# Side-chain swaps in a nanobody against ModE

A tryptophan, with an aspartate beside it and an arginine close by, marks a largely helical site on the bacterial transcriptional regulator ModE. The binder modelled against this site is a nanobody (VHH). All structures and outcomes here are computed predictions, with no laboratory measurement behind them.

Target sequence: MTRLTLRLDFAPGSRLGPGKVRLLEEIGRHGSISAAGRALGMSYRRAWLLVDEVNRSFRDPAVATQLGGPGGGGAALTDWGRTLVALYREVERAAAGAAAGPLRTLEAQLAPPVAPQVAPGGPEGAAPAAPPEPEA

Starting nanobody: QLQLVESGGGLVQPGGSLRLSCEASGFTVSKEVMYWYRQAPGKQRELVAFILRRGSTFYADSVKGRFTISRDNAKNTVYLQMNSLRPEDTAIYYCAKLSSDPYVIEFYWGKGTPVTVSS

A model of the two together, with the target as the first chain:
């Protein structure tokens, strides 16, 4: 199944991609930056830096700390944060809808899967890994 | 039970004005971010305006300067004042809010009110 990965690059240099948006969603679910980071397999420091970036990207912060929400104290999405996630997902859905035809054409031209090749005496257990998906 | 009921749509000539209303029940509009969306025939639903709990507003570029979102907390109602209407504003207009569940980012939609702008 083909997945469309979408990053929005705003002037003068802010970026909003699936990594930051997934982190915002998990903060909404967990009420904590650290718990959200663990759910996504990222360190607390990385998660904090992404939150700090998104909080400086728009007129209003997306994440507020010290809210006493359903998950206890820690972090929660602000009104802007919830709106931002909703808008990003709308952009993503619109793009996927517009791309469906061309994507089917690209999928029809895909080569059949080929088993990974390992050179004689090469690293054991190593197989080519798919590139990591773009983040923030 | 949560309900959003839009009204005030109709047929209007280009350059005219309409005021849409969204009466809410089951929640308090002043405690929510409230949105107006529209969907023209054959197009995807698009954001028109929203108002944050603290009162800050946003407008899509296509309506900025012509439309105004507001609310009347005593009537638990959100409004969309639409001035200088154009044929391109023809659509079904929907009031919306996000789920009050902090774990869920999904819209609840009203039933919509049709607006037709034609000569």
């Amino acid at each position: 199944m083909t997945r469309l990965t979408l990053r929005l690059d705003f002037a003068p240099g802010s970026r909003l991609g699936p990594g930051k948006v997934r982190l915002l969603e998990e903060i909404g679910r967990h009420g904590s930056i650290s718990a959200a980071g663990r759910a996504l397999g990222m360190s607390y420091r990385r998660a904090w830096l992404l939150v700090d970036e998104v909080n400086r990207s728009f007129r209003d912060p997306a994440v507020a700390t010290q809210l006493g929400g359903p998950g206890g104290g820690g972090a929660a999405l602000t009104d802007w944060g919830r709106t931002l996630v909703a808008l990003y997902r709308e952009v993503e859905r619109a793009a996927a809808g517009a791309a469906a035809g061309p994507l089917r054409t690209l999928e029809a031209q895909l080569a059949p899967p080929v088993a990974p090749q390992v050179a004689p005496g090469g690293p054991e257990g190593a197989a080519p890994a798919a590139p990591p998906e773009p983040e923030a | 039970q949560l309900q959003l009921v839009e009204s005030g749509g109709g047929l209007v000539q280009p350059g005219g004005s309409l005021r849409l209303s969204c009466e809410a029940s089951g929640f308090t509009v002043s405690k929510e971010v409230m949105y107006w969306y529209r969907q023209a025939p054959g197009k995807q639903r698009e954001l028109v305006a929203f108002i944050l709990r603290r009162g800050s507003t946003f407008y899509a570029d296509s309506v900025k300067g012509r439309f105004t979102i507001s609310r009347d907390n005593a009537k638990n109602t959100v409004y969309l004042q639409m001035n200088s209407l154009r044929p391109e504003d023809t659509a079904i207009y929907y009031c919306a809010k996000l789920s009050s569940d902090p774990y869920v980012i999904e819209f609840y939609w009203g039933k919509g009110t049709p607006v037709t702008v034609s000569s």

Numbering runs sequentially along each chain and follows no antibody scheme. Each candidate is made from, and compared with, the working design, meaning the best so far.

Candidate 1. Q: Is predicted binding enhanced by swapping the binder's arginine 53 to tyrosine and tyrosine 103 to phenylalanine? A: No, it is greatly diminished. In the starting design, Arg53 in CDR2 forms a salt bridge with target Asp79, and Tyr103 in CDR3 rests against target Arg29. The candidate cannot be placed reliably on ModE. Losing the charge pair is a plausible cause, but the two swaps are not separated.

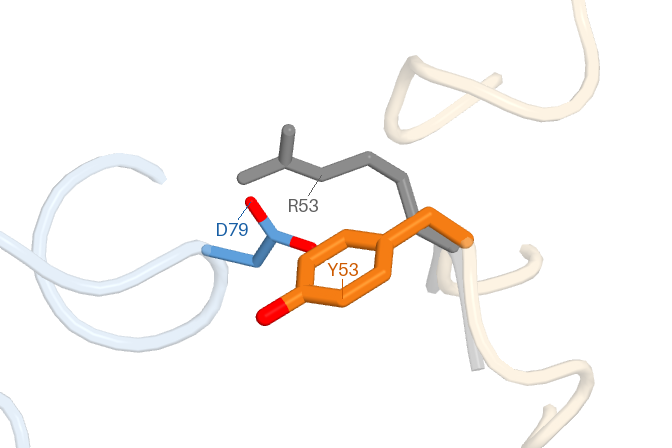
Arginine 53 to tyrosine is overlaid on the earlier pose, with the old side chain gray, the new one orange and target Asp79 blue. Throughout, dashed lines are the polar contacts of just the one model drawn; a bond that most other predictions lack is treated as absent in the text.

Candidate 2. Q: Will the modelled target be bound less tightly after swapping phenylalanine 107 to leucine? A: Yes, it is predicted to be bound far less tightly. Phe107 in CDR3 lies against target Ala86, whereas the leucine version finds no dependable position. Alanine's small side chain leaves room for a broad ring, and leucine may be too small to cover the same patch.

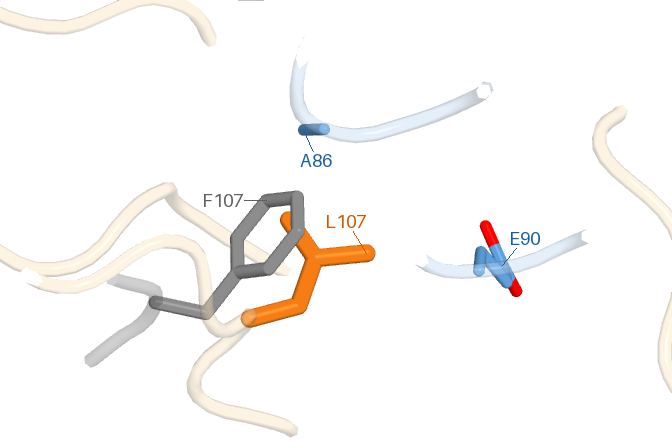
Phenylalanine 107 to leucine is shown with target Ala86 and Glu90.

Candidate 3. Q: Does swapping serine 99 to proline help or hurt? A: It hurts predicted binding badly. Ser99 in CDR3 makes a backbone hydrogen bond with target Arg82, and with proline the arrangement of the complex becomes uncertain. Proline restricts the backbone and lacks an amide hydrogen, so it may disturb the loop shape that this bond needs.

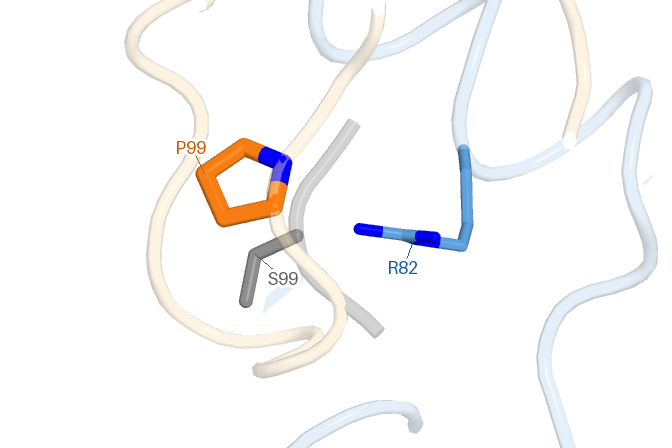
Serine 99 to proline appears beside target Arg82.

Candidate 4. Q: Would you expect tyrosine 35 to phenylalanine, isoleucine 105 to valine and phenylalanine 107 to isoleucine to help this binder engage the target? A: No, they are expected to hinder engagement. Tyr35 in CDR1 hydrogen-bonds to target Thr83, while in CDR3 Ile105 touches target Val85 and Ala86, and Phe107 also meets Ala86. The new contacts cannot be read with confidence. Removing a hydroxyl and trimming two hydrophobic side chains could each contribute.

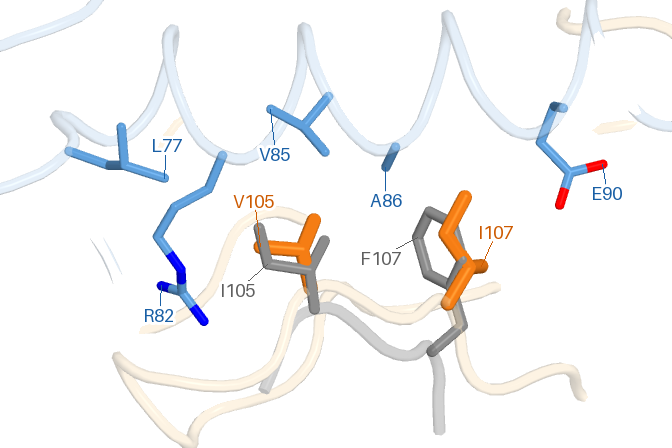
Isoleucine 105 to valine and phenylalanine 107 to isoleucine are shown near target Arg82, Val85 and Ala86.

Candidate 5. Q: Any binding penalty from leucine 98 to aspartate? A: Yes, a large predicted penalty. Leu98 in CDR3 nestles against target Arg82 and Ala86, and the aspartate version yields no trustworthy complex. An acid near an arginine can look attractive, but this spot probably relies on nonpolar contact, and burying a carboxylate means stripping away its water.

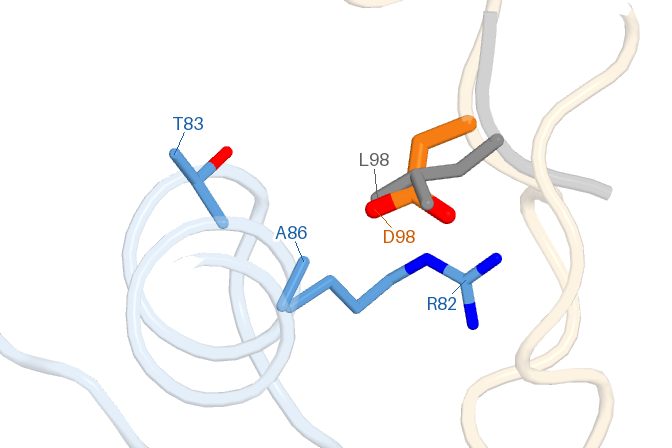
Leucine 98 to aspartate is overlaid on the earlier pose, with target Arg82, Thr83 and Ala86.

Candidate 6. Q: Predict the effect on complex formation of valine 33 to alanine, tyrosine 35 to tryptophan and tyrosine 103 to arginine. A: Complex formation is predicted to be favoured, and this becomes the working design. In CDR1, Val33 leans on target Asp79, whereas Ala33 only grazes Asp79 and Thr83. Trp35 gives up the hydrogen bond to target Thr83 but spreads across Thr83, Ala86 and Leu87. Arg103, like the tyrosine, lies against target Arg29. Among other shifts, binder Tyr37 loses its hydrogen bond to target Glu90, and binder Phe50 trades target Trp80 for Leu87. These mixed changes do not single out a helpful swap.

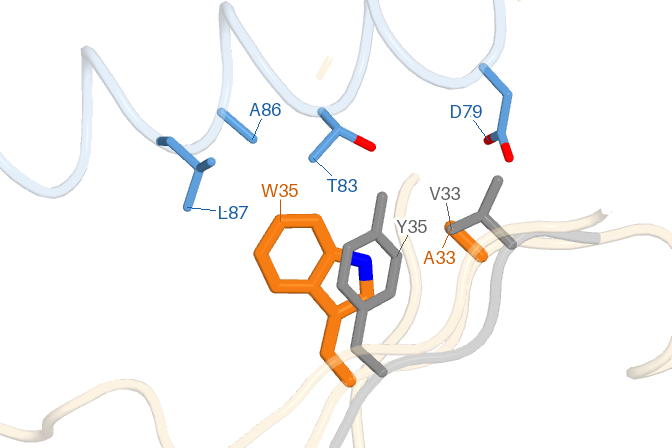
Tyrosine 35 to tryptophan and valine 33 to alanine are shown with target Asp79, Thr83, Ala86 and Leu87.

Candidate 7. Q: Is predicted binding enhanced by arginine 53 to phenylalanine together with leucine 98 to tyrosine? A: No, it is sharply diminished. In the working design, Arg53 touches target Asp79 and makes a backbone hydrogen bond with it, while Leu98 meets target Arg82 and Ala86. No reliable placement emerges for the candidate. Phenylalanine removes a positive charge beside an acid, and tyrosine may crowd the target helix, so either could be responsible.

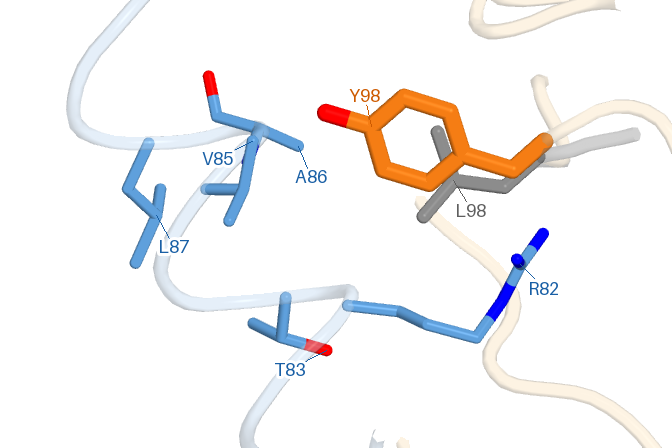
Leucine 98 to tyrosine is overlaid on the earlier pose, near target Arg82, Thr83 and Ala86.

Candidate 8. Q: Will the modelled target be bound less tightly after swapping arginine 103 to glutamate? A: Yes, far less tightly, by prediction. Binder Arg103 sits against target Arg29, and with glutamate the model no longer settles on a clear complex. Simple charge pairing would suggest a gain, so the contacts do not explain this result.

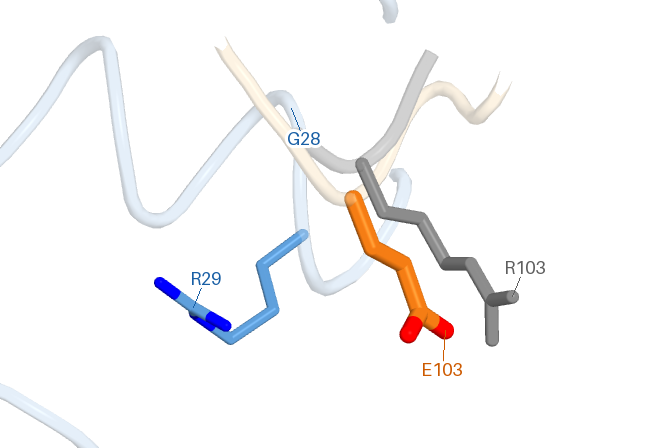
Arginine 103 to glutamate appears with target Gly28 and Arg29.

Candidate 9. Q: Does swapping tryptophan 35 to tyrosine help or hurt? A: It helps predicted binding and is carried forward. Tyr35 covers less of the helix than tryptophan but restores the hydrogen bond to target Thr83. Binder Tyr37 regains its bond to target Glu90, binder Phe50 returns to target Trp80, and binder Arg45 is no longer close to the like-charged target Arg93. A well-placed hydroxyl and a better fit for its neighbours seem to outweigh extra bulk. The working design now differs from the start only by Ala33 and Arg103, which are therefore beneficial as a pair.

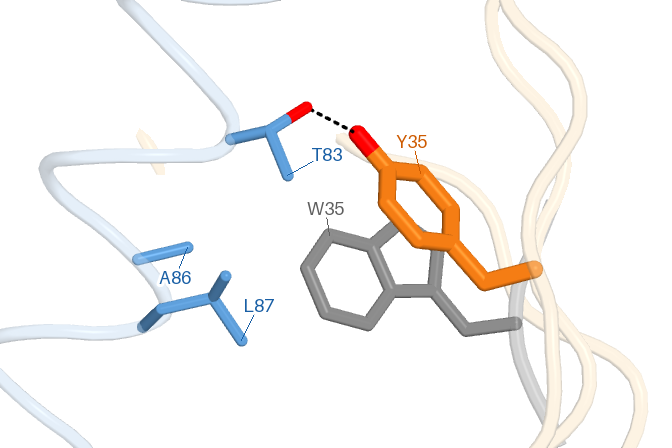
Tryptophan 35 to tyrosine is shown with target Thr83, Ala86 and Leu87.

Candidate 10. Q: Would you expect alanine 33 to proline, tyrosine 35 to phenylalanine and aspartate 101 to glycine to help the binder engage the target? A: No, they are predicted to hinder it. Pro33 still touches target Asp79, and Phe35 still touches target Thr83 but cannot hydrogen-bond to it. In CDR3, Asp101 has a backbone hydrogen bond with target Arg82, whereas Gly101 makes no lasting contact, and binder Val104 loses its own bond to Arg82. The missing hydroxyl and a more flexible loop are both plausible causes.

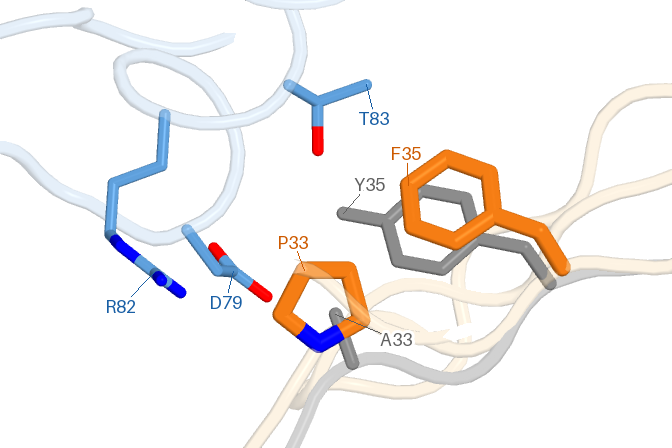
Tyrosine 35 to phenylalanine and alanine 33 to proline appear with target Asp79, Arg82 and Thr83.

Candidate 11. Q: Any binding penalty from tyrosine 35 to glutamate, phenylalanine 50 to asparagine and proline 102 to phenylalanine? A: Yes, a heavy one is predicted. Tyr35 and the CDR2 residue Phe50 both meet target Thr83, and Phe50 also contacts target Trp80. Pro102 in CDR3 just brushes target Gly28 and Arg82. The candidate's position on ModE is unresolved. Replacing two rings with polar groups probably strips out central packing, though the bulky residue at 102 may also interfere.

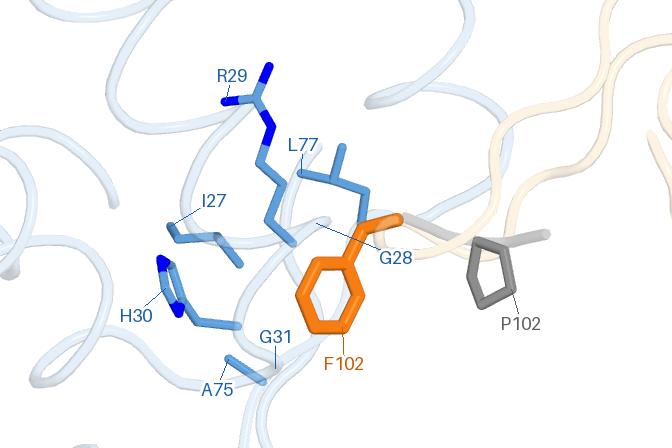
Proline 102 to phenylalanine is overlaid on the earlier pose, near target Gly28, Arg29, His30 and Leu77.

Candidate 12. Q: Predict the effect of arginine 103 to serine on complex formation. A: It is predicted to leave complex formation about the same, and the working design keeps arginine. Ser103 touches target Arg29 just as Arg103 does. This suggests that the position needs neither length nor positive charge, even though glutamate is poorly tolerated.

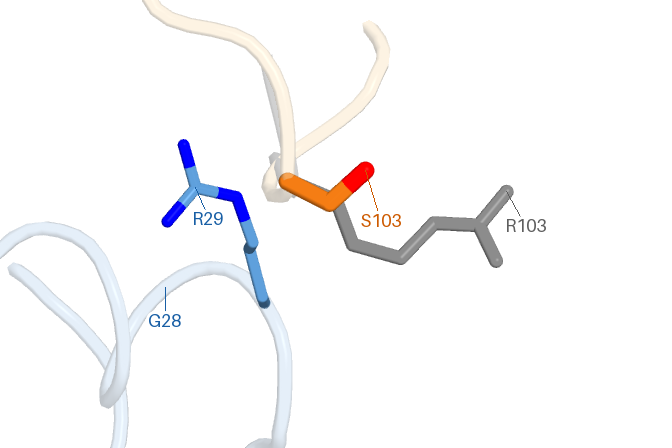
Arginine 103 to serine is shown with target Gly28 and Arg29.

Candidate 13. Q: Is predicted binding enhanced by swapping leucine 52, arginine 53 and phenylalanine 107 each to histidine? A: No, it is greatly diminished. Leu52 in CDR2 lies against target Asp79 and Trp80, Arg53 forms its salt bridge with Asp79, and Phe107 covers target Ala86. The candidate gives no credible arrangement to inspect. Histidine is polar and mostly uncharged at neutral pH, so it may substitute poorly in any of these roles.

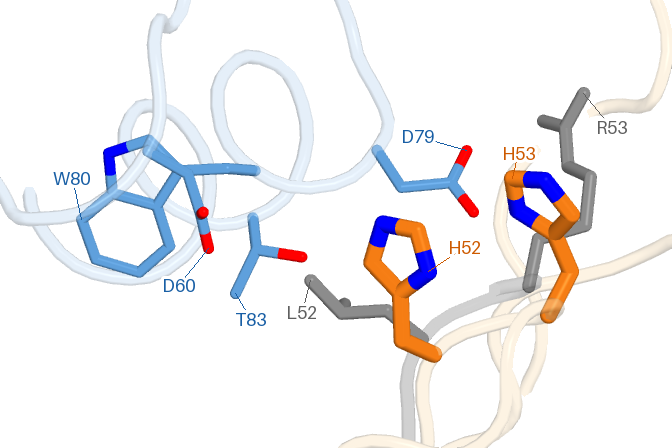
Leucine 52 to histidine and arginine 53 to histidine appear with target Asp60, Asp79, Trp80 and Thr83.

Candidate 14. Q: Will the modelled target be bound less tightly after valine 104 to tyrosine and isoleucine 105 to aspartate? A: Yes, predicted binding is much weaker. In CDR3, Tyr104 keeps valine's backbone hydrogen bond with target Arg82, although binder Asp101 loses its own. Asp105 abandons isoleucine's contact with target Val85 and Ala86 and sits near target Glu25. Exchanging hydrophobic packing for repulsion between acids is a likely cause, but the tyrosine is not tested alone.

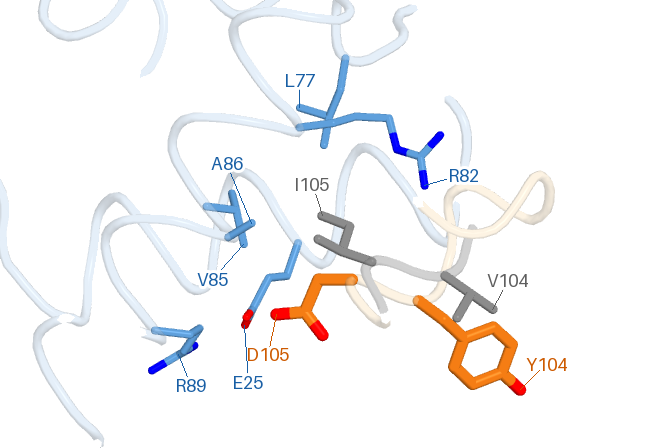
Isoleucine 105 to aspartate and valine 104 to tyrosine are shown near target Glu25, Arg82, Val85 and Ala86.

Candidate 15. Q: Do leucine 52 to methionine and phenylalanine 58 to isoleucine help or hurt? A: They help predicted binding, and both CDR2 swaps join the working design. Where Leu52 touches target Asp79 and Trp80, Met52 touches Asp79 and Asp60. Ile58 settles against target Trp80, whereas Phe58 has no consistent partner. The longer, flexible methionine and the branched isoleucine may fit this edge of the site better together. The gain comes even though binder Ile105 leaves target Ala86 and binder Lys64 approaches the like-charged target Arg59.

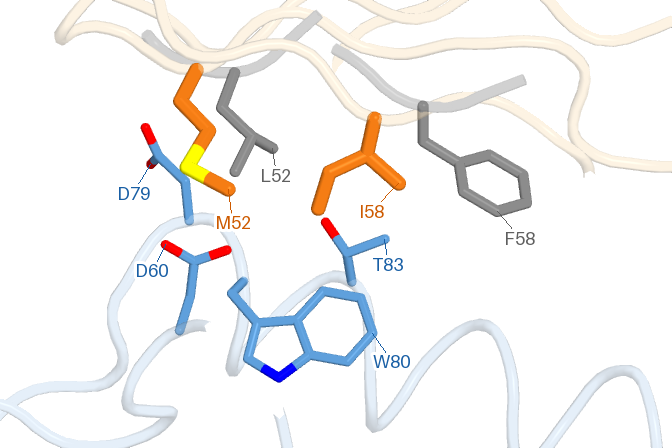
Leucine 52 to methionine and phenylalanine 58 to isoleucine appear with target Asp60, Asp79, Trp80 and Thr83.

Candidate 16. Q: Would you expect arginine 103 to serine to help this working design engage the target? A: No, predicted engagement seems unaffected, so arginine stays. Either side chain rests against target Arg29, again suggesting that a small neutral residue is enough here.

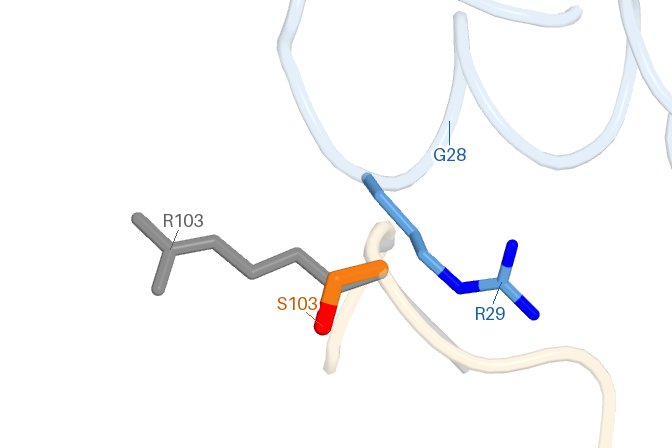
Arginine 103 to serine appears beside target Gly28 and Arg29.

Candidate 17. Q: Any binding penalty from methionine 52 to leucine? A: Yes, a penalty is predicted, and methionine stays. Leu52 keeps the contact with target Asp79 but does not reach target Asp60. Binder Ile58 also loses touch with target Trp80, although binder Ile105 regains target Ala86. This single swap shows that methionine contributes when Ile58 is present, perhaps through both its own reach and its effect on how Ile58 sits.

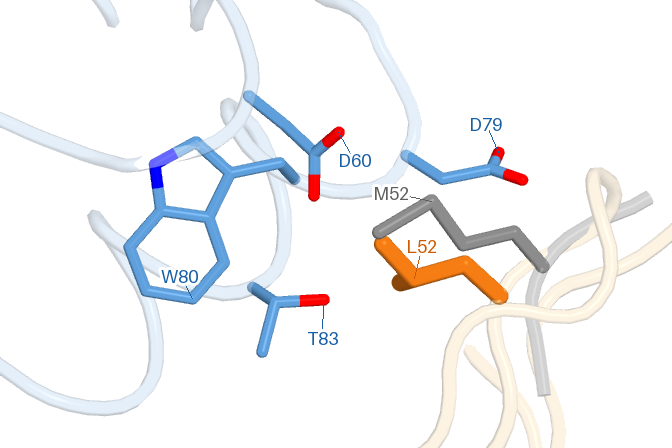
Methionine 52 to leucine is shown with target Asp60, Asp79, Trp80 and Thr83.

The best design overall is candidate 15, which is predicted to bind far better than the start. It carries valine 33 to alanine, leucine 52 to methionine, phenylalanine 58 to isoleucine and tyrosine 103 to arginine, and its interface is modelled with confidence.

Final nanobody: QLQLVESGGGLVQPGGSLRLSCEASGFTVSKEAMYWYRQAPGKQRELVAFIMRRGSTIYADSVKGRFTISRDNAKNTVYLQMNSLRPEDTAIYYCAKLSSDPRVIEFYWGKGTPVTVSS

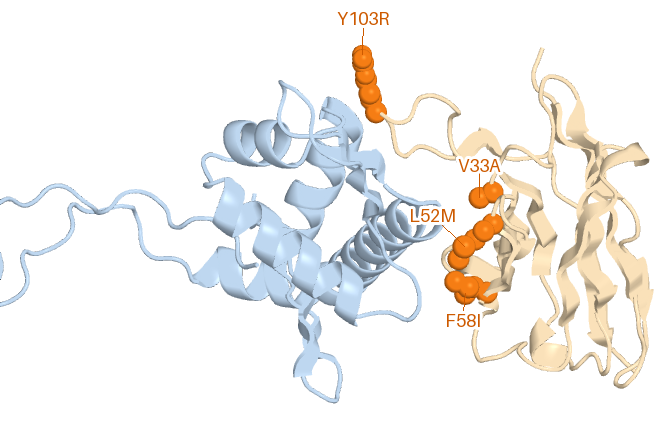
The whole final complex shows the target in pale blue and the binder in pale orange, with side chains that differ from the start as orange spheres.

The predictions favour a binder that follows the target helix from Asp79 to Ala94. At the centre they prefer tyrosine at binder position 35, hydrogen-bonded to target Thr83, with framework Tyr37 bonded to target Glu90. In CDR2, the favoured arrangement has hydrophobic Phe50 and Ile58 against target Trp80, flexible methionine at 52, and positive Arg53 and Arg54 paired with target Asp79 and Asp60 respectively. In CDR3, it has nonpolar Leu98, Ile105 and Phe107 over target Arg82, Val85 and Ala86, and a loop shape that allows backbone hydrogen bonds from binder positions 99, 101 and 104 to Arg82. Binder position 103 accepts arginine or serine about equally.

On the evidence of single swaps in the binder, the predictions disfavour tryptophan at 35, aspartate at 98, proline at 99, glutamate at 103 and leucine at 107. Combined swaps suggest, less firmly, that a design should also avoid losing the Tyr35 hydroxyl or the Arg53 charge, and avoid polar replacements for Phe50 and Ile105.